Designing a minibinder against ribonuclease VapC1

The target is ribonuclease VapC1 from Aquifex aeolicus.

Target sequence: MNSEKVFVDGNVIVDIFDERRVNHKYSVQAIRILLANKFDLLTSSDLITTVYYVLSKIDKKKALSDIKEVVNILEIIPFGKAEVEKAIELMEGDKNFKDLEDTLQYVLAKKEGCKLILSNDKSFYSPDIEVLTTEEFCERWNTL

Starting binder: MSEETKELIDEIEELLDELEKYVSPKRIQQLRAIFRLSKNNPDGGLKVIVEILREELKEAKEKQ

Here is the predicted structure of the unmutated complex.
């Protein structure tokens, strides 16, 4: 069975809990596929508060319940000074890393050995870990 | 709610209760989360969940 790790970006998490988002259905399907096939799903502690902020604009009580579900199905990667310093170093040395938040997510995904990053932000840069949108993931997996 | 949907929900709950005897606490949490996500998005997702749970139970029993 798969013990491979997949990093899940905040926009995919928001997709799952907001039925109005264009990628909602693909993001639910992608997470369902990954959980059924026993992948380890990870996200960063930084993204948890961002996701809560976004969802709470819609329904504050529901947003907390949604975060509880996130903690049930994803592992939360802590980070500190070393990871922030690495993200800064990457941005200084490689102009393709244009966004500190995305770069930090890349650093965390790499540190944990993730084989895939799921993100619906088409500007998410990774030089080595594959990045797929949830639609692209579902299309590749097309046997559900 | 249709009779078919009620039957699927009942079967899923029975499968989850049985699986709880065989799989880790973390795994049963994940499987129950899959059900909750599919229940909120009912466009055929319940049948998929039944098949996933049946296969996982079969696998769990074979490894015991």
């Amino acid at each position: 069975m798969n013990s491979e790790k997949v990093f899940v970006d905040g926009n995919v998490i928001v997709d799952i809990f907001d039925e109005r988002r264009v990628n909602h259905k693909y993001s639910v399907q992608a997470i369902r596929i990954l959980l059924a096939n026993k992948f380890d799903l990870l996200t960063s502690s930084d993204l948890i508060t961002t996701v809560y902020y976004v969802l709470s604009k819609i329904d504050k009580k529901k947003a907390l319940s949604d975060i509880k579900e996130v903690v049930n199905i994803l592992e939360i990667i802590p980070f500190g000074k070393a990871e922030v310093e690495k993200a800064i170093e990457l941005m200084e040395g490689d102009k393709n890393f244009k966004d500190l938040e995305d770069t930090l997510q890349y650093v965390l995904a790499k540190k944990e050995g993730c084989k895939l990053i799921l993100s619906n932000d088409k500007s998410f840069y990774s030089p080595d870990i594959e990045v797929l949108t949830t639609e692209e993931f579902c299309e590749r997996w097309n046997t559900l | 709610m249709s009779e078919e949907t009620k039957e699927l929900i009942d079967e899923i709950e029975e499968l989850l209760d049985e699986l709880e005897k065989y799989v880790s606490p973390k795994r049963i949490q994940q499987l129950r989360a899959i059900f909750r996500l599919s229940k909120n998005n009912p466009d055929g997702g319940l049948k998929v969940i039944v098949e996933i749970l049946r296969e996982e139970l079969k696998e769990a029993k074979e490894k015991q």

All structures and outcomes here are computed predictions, and none rests on a measured affinity.

The first design changes arginine 27 to tyrosine, alanine 33 to threonine and isoleucine 34 to leucine, in binder helix 2. The arginine contacts target Leu35 and Lys38, the alanine Ile73, and the isoleucine Arg32 and Leu35. The predicted consequence for complex formation is a loss. The threonine and leucine add packing, but the tyrosine only grazes target Lys38. Losing the arginine's hydrogen bond to the target backbone may contribute.

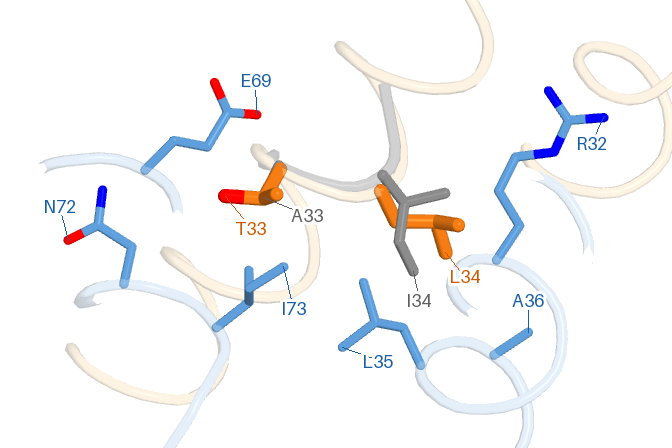
Isoleucine 34 to leucine and alanine 33 to threonine near target Arg32, Leu35, Glu69 and Ile73, with old side chains gray, new ones orange and target residues blue. Dashes in these pictures mark polar contacts in a single prediction; the description keeps to bonds found in a majority of the models.

Next come lysine 26 to glutamate, alanine 33 to serine and glutamate 59 to lysine. The lysine forms a salt bridge with target Glu75, the alanine touches Ile73, and the glutamate pairs with Lys38. In the model, this variant seems a weaker binder. The serine hydrogen-bonds to target Glu69 and Asn72, but the charge reversals remove both salt bridges, probably the greater cost.

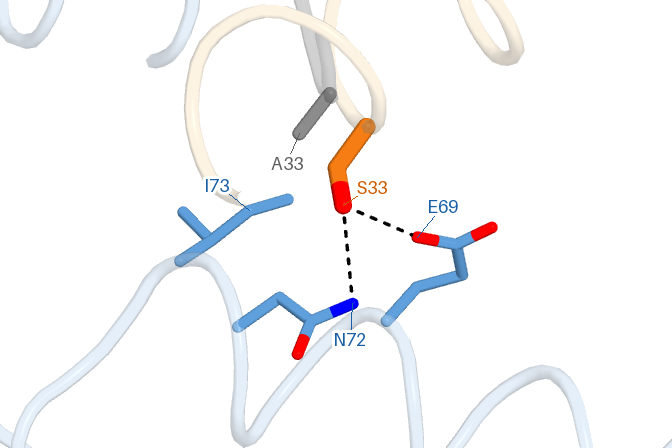
Alanine 33 to serine beside target Glu69, Asn72 and Ile73.

Another design changes alanine 33 to histidine, asparagine 41 to histidine and valine 48 to glutamine. The old residues respectively touch target Ile73, hydrogen-bond to His24 and graze Arg32. This is predicted to be a poorer binder than the running best. The pose shifts, and new hydrogen bonds reach target Glu69 and Arg32 while those to His24 and Asn72 disappear. The contacts single out no cause.

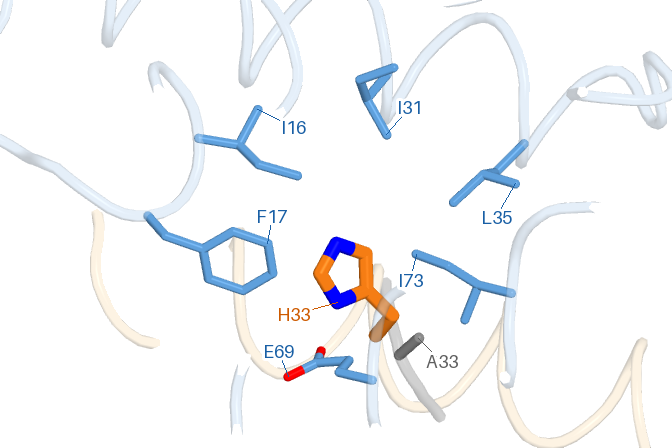
Alanine 33 to histidine near target Phe17, Glu69 and Ile73.

Now take aspartate 43 to glutamate, leucine 53 to threonine and arginine 54 to lysine. Only the aspartate, in the binder's loop, has a steady partner, target Lys25. With these changes, engagement is expected to be preserved. The glutamate keeps the salt bridge and the other positions stay off the interface, which may explain the tie. The starting binder remains the running best.

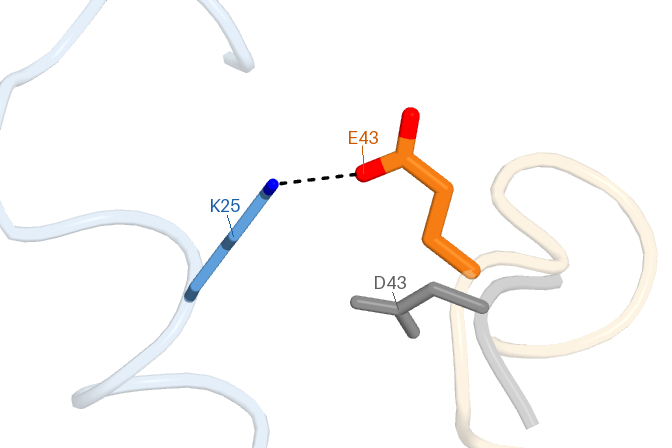
Aspartate 43 to glutamate beside target Lys25.

Aspartate 43 to glutamate returns with leucine 37 to isoleucine and asparagine 40 to serine. The aspartate pairs with target Lys25, the leucine skims Ile16, Phe17, Ile31 and Ile73, and the asparagine grazes Glu19. This form is predicted to perform far better and becomes the running best. The isoleucine settles against target Ile16, Phe17 and Val28, and the serine hydrogen-bonds to Glu19. Since the glutamate keeps the same salt bridge and earlier appeared in a tie, the snugger hydrophobic fit and new hydrogen bond are likelier explanations.

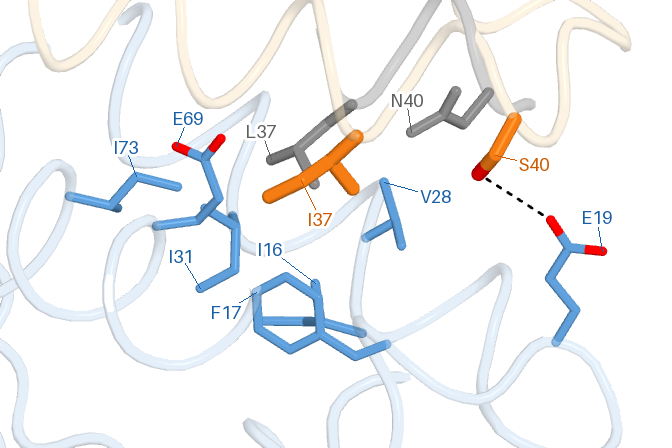
Leucine 37 to isoleucine and asparagine 40 to serine near target Ile16, Phe17, Glu19 and Val28.

On that base come glutamine 30 to glutamate, serine 38 to asparagine and glycine 45 to alanine. The glutamine hydrogen-bonds to the backbone of target Ile73 and the serine to Arg32, which the glycine just reaches. For complex formation, the prediction is a loss. The glutamate rests on target Leu35, while the asparagine turns to His24 and Val28. Giving up the original hydrogen bonds may outweigh these contacts.

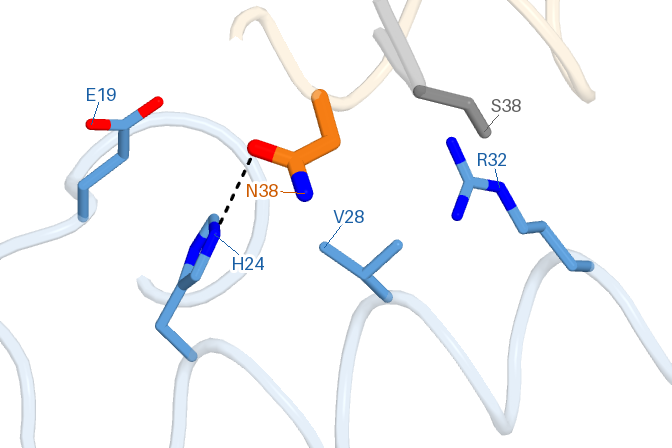
Serine 38 to asparagine near target His24, Val28 and Arg32.

Consider asparagine 41 to glutamine, isoleucine 52 to glutamate and glutamate 56 to leucine. The asparagine brushes target Glu19, His24 and Lys25. From helix 3, the isoleucine lies against target Arg32 and Ala36, and the glutamate grazes Lys38. The modelled variant appears a far weaker binder. The new glutamine hydrogen-bonds to target His24, the glutamate pairs with Arg32 and the leucine covers Ala36. A salt bridge may be a poor substitute for nonpolar packing at position 52, since a charged group must shed water to form it.

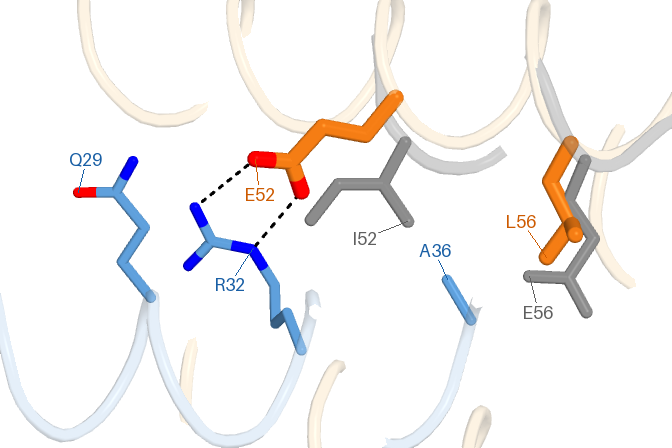
Isoleucine 52 to glutamate and glutamate 56 to leucine near target Arg32 and Ala36, with the old binder laid onto the new pose.

The next design combines glutamine 30 to glutamate, asparagine 41 to leucine and arginine 54 to lysine. The glutamine bonds to the backbone of target Ile73, the asparagine brushes Glu19, His24 and Lys25, and the arginine has no steady partner. Predicted binding is far poorer than for the running best. The leucine meets target Lys25 and Val28, but the backbone bond is lost, as is the salt bridge from binder Lys26 to target Glu75. Glutamate 30, shared by two losing designs, is a suspect, though it is not tested alone.

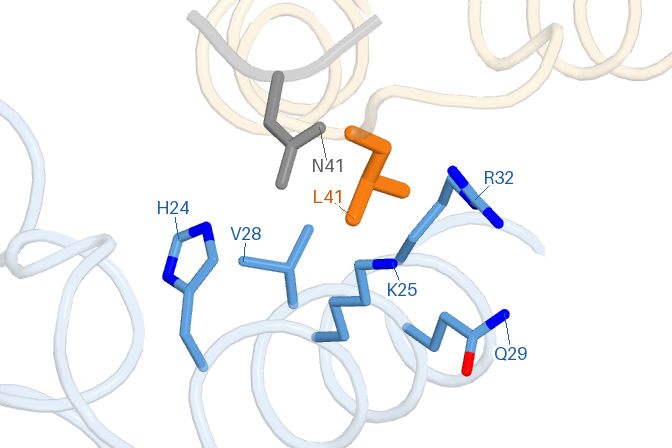
Asparagine 41 to leucine near target His24, Lys25 and Val28.

Now the changes are isoleucine 34 to proline, asparagine 41 to tyrosine and glycine 45 to tryptophan. The isoleucine sits against target Ile31, Arg32 and Leu35, while the other two make only glancing contact. Engagement is expected to be enhanced, and this becomes the running best. In a shifted pose, the proline retains target Arg32 and Leu35, the tyrosine lies on Arg32, and the tryptophan spreads across Tyr26, Gln29, Cys138 and Asn142. The large ring plausibly helps by covering fresh surface, but the changes cannot be separated.

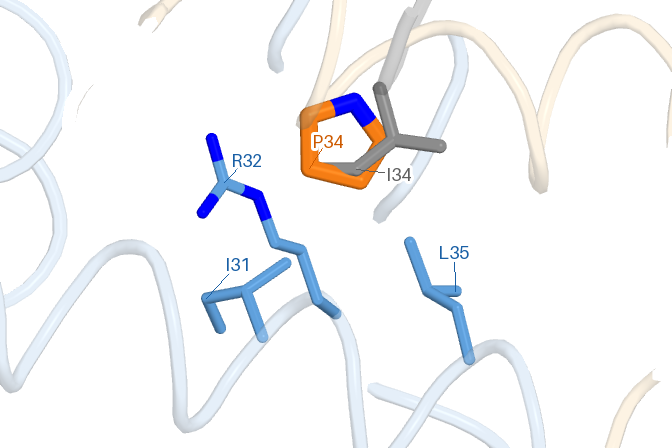
Isoleucine 34 to proline beside target Ile31, Arg32 and Leu35.

From there, a design changes phenylalanine 35 to aspartate and tryptophan 45 to phenylalanine. The old rings cover target Arg32 and the patch around Tyr26, respectively. This form performs far worse in the prediction. The aspartate makes a salt bridge with target Arg32, but the binder loop loses its backbone hydrogen bonds to that residue. The smaller ring at 45 keeps similar partners, so disruption around the arginine seems the likelier cause.

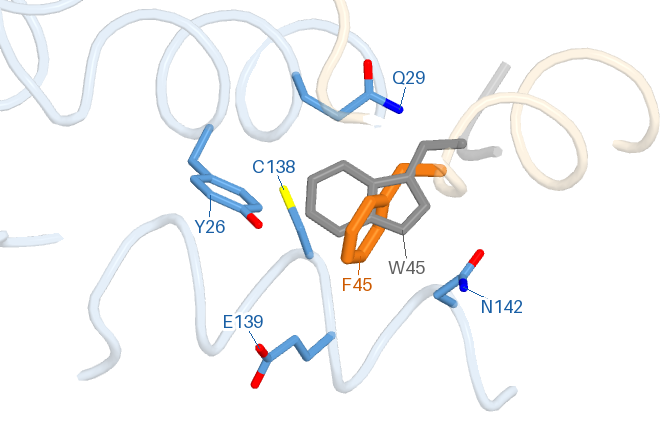
Tryptophan 45 to phenylalanine near target Tyr26, Gln29, Cys138 and Asn142.

Take glutamine 30 to isoleucine, tyrosine 41 to leucine and valine 48 to alanine. The glutamine now only skims target Leu35, Asn72 and Ile73, while the tyrosine rests on Arg32 and the valine on Ile33. The computed consequence is a large loss. The binder cannot be placed reliably, so there are no new contacts to interpret. The smaller side chains at 41 and 48 may remove needed packing.

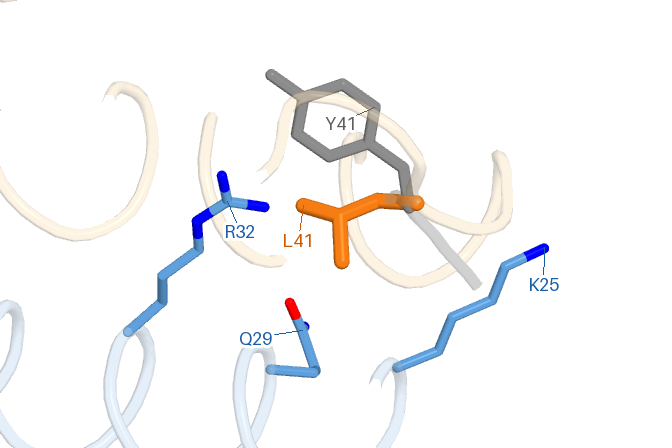
Tyrosine 41 to leucine near target Lys25, Gln29 and Arg32.

Another design changes leucine 31 to isoleucine, alanine 33 to tyrosine and tryptophan 45 to threonine. The leucine touches target Ala36, the alanine grazes Glu69, Asn72 and Ile73, and the tryptophan covers the Tyr26 patch. As modelled, it seems a far weaker binder. Again no trustworthy arrangement emerges. Threonine is much too small to stand in for the tryptophan ring, but blaming it remains a guess.

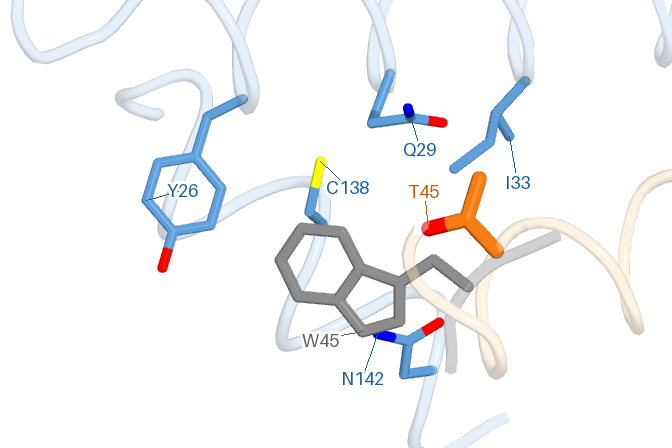
Tryptophan 45 to threonine near target Tyr26, Gln29, Cys138 and Asn142.

Next are glycine 44 to glutamate in the loop and glutamate 55 to lysine in helix 3. Neither old residue holds a lasting contact with the target. The result is predicted to bind far more poorly than the running best. The new glutamate hydrogen-bonds to target Asn142, but binder Pro42 leaves target Lys25 and binder Trp45 leaves target Tyr26. Glycine may allow a backbone shape that positions these neighbours.

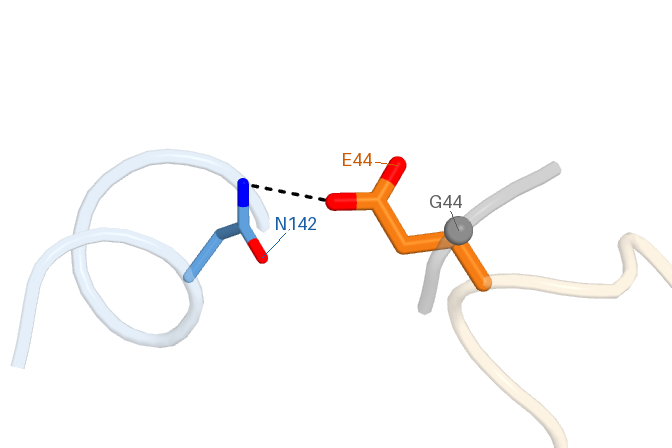
Glycine 44 to glutamate beside target Asn142.

Consider alanine 33 to phenylalanine with serine 38 to aspartate. The alanine grazes target Glu69, Asn72 and Ile73, and the serine contacts His24, Val28 and Arg32. Engagement is expected to be greatly impaired. The ring reaches target Phe17, Glu69 and Ile73, and the aspartate adds a salt bridge to Lys25. However, binder Ser40 and Tyr41 let go of target Arg32, suggesting that the charge draws the loop out of place.

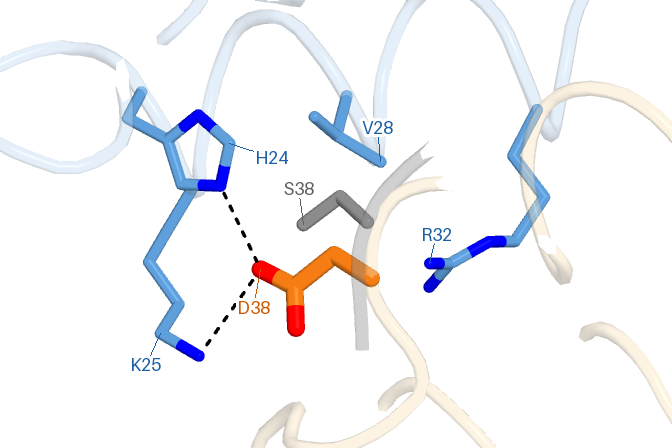
Serine 38 to aspartate near target His24, Lys25, Val28 and Arg32.

Alanine 33 to phenylalanine is then paired with glutamine 30 to isoleucine. Both old residues lightly touch the surface around target Asn72 and Ile73. This form is predicted to perform better and becomes the running best. The isoleucine rests on target Leu35, and the ring lies against Ile16, Phe17, Glu69 and Ile73, probably filling out a largely hydrophobic patch. Each change earlier appeared in a losing design, which suggests that its companions caused that loss.

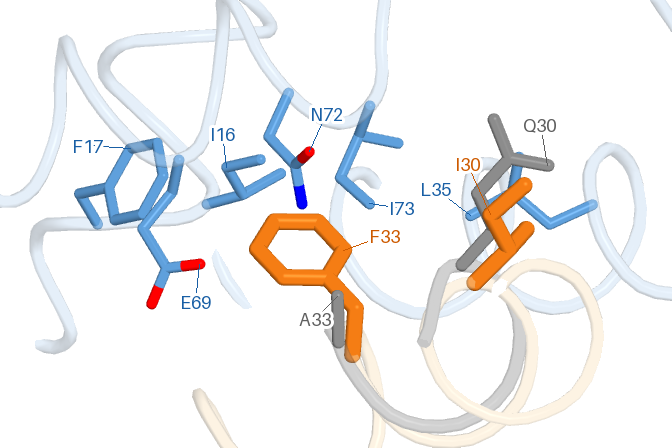
Alanine 33 to phenylalanine and glutamine 30 to isoleucine near target Ile16, Phe17, Leu35 and Ile73.

This design is the best overall and is predicted to bind far better than the starting one.

Final binder: MSEETKELIDEIEELLDELEKYVSPKRIQILRFPFRISKSYPEGWLKVIVEILREELKEAKEKQ

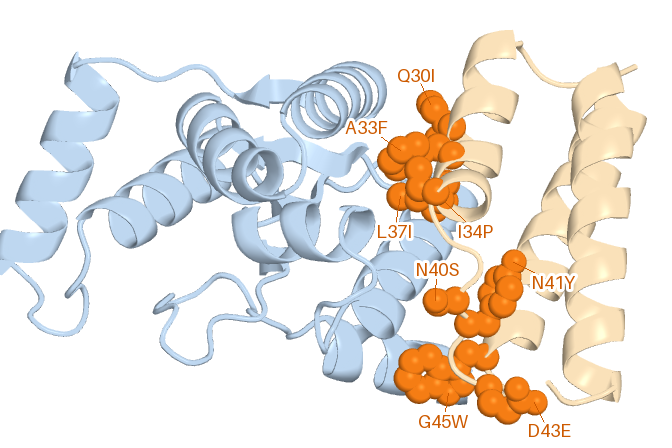
The whole final complex, with the target pale blue, the binder pale orange and side chains that differ from the start as orange spheres.

The predictions favor a nonpolar face on binder helix 2, with Phe33 and Ile37 against target Ile16 and Phe17, and Ile30 against target Leu35. They favor surrounding target Arg32 with binder Pro34, Phe35, Tyr41 and Ile49, backed by main-chain hydrogen bonds from the small serines at 38 and 40. On helix 3, they favor a large aromatic at 45 for the target's Tyr26 patch, and aliphatic side chains at 48 and 52 for target Ile33 and Ala36. Complementary charges remain, with binder Arg36 facing target Glu69 and binder Glu56 facing target Lys38, while binder Lys26 and Arg27 hydrogen-bond to the target backbone.

The predictions disfavor designs with acidic residues at binder positions 30, 35, 38, 44 or 52, reversed charges at 26 and 59, or side chains smaller than the final ones at 41, 45 and 48. Because the changes come in groups, each preference is an inference. The recurring lesson is that designs trading packing or backbone hydrogen bonds for a new salt bridge fare poorly.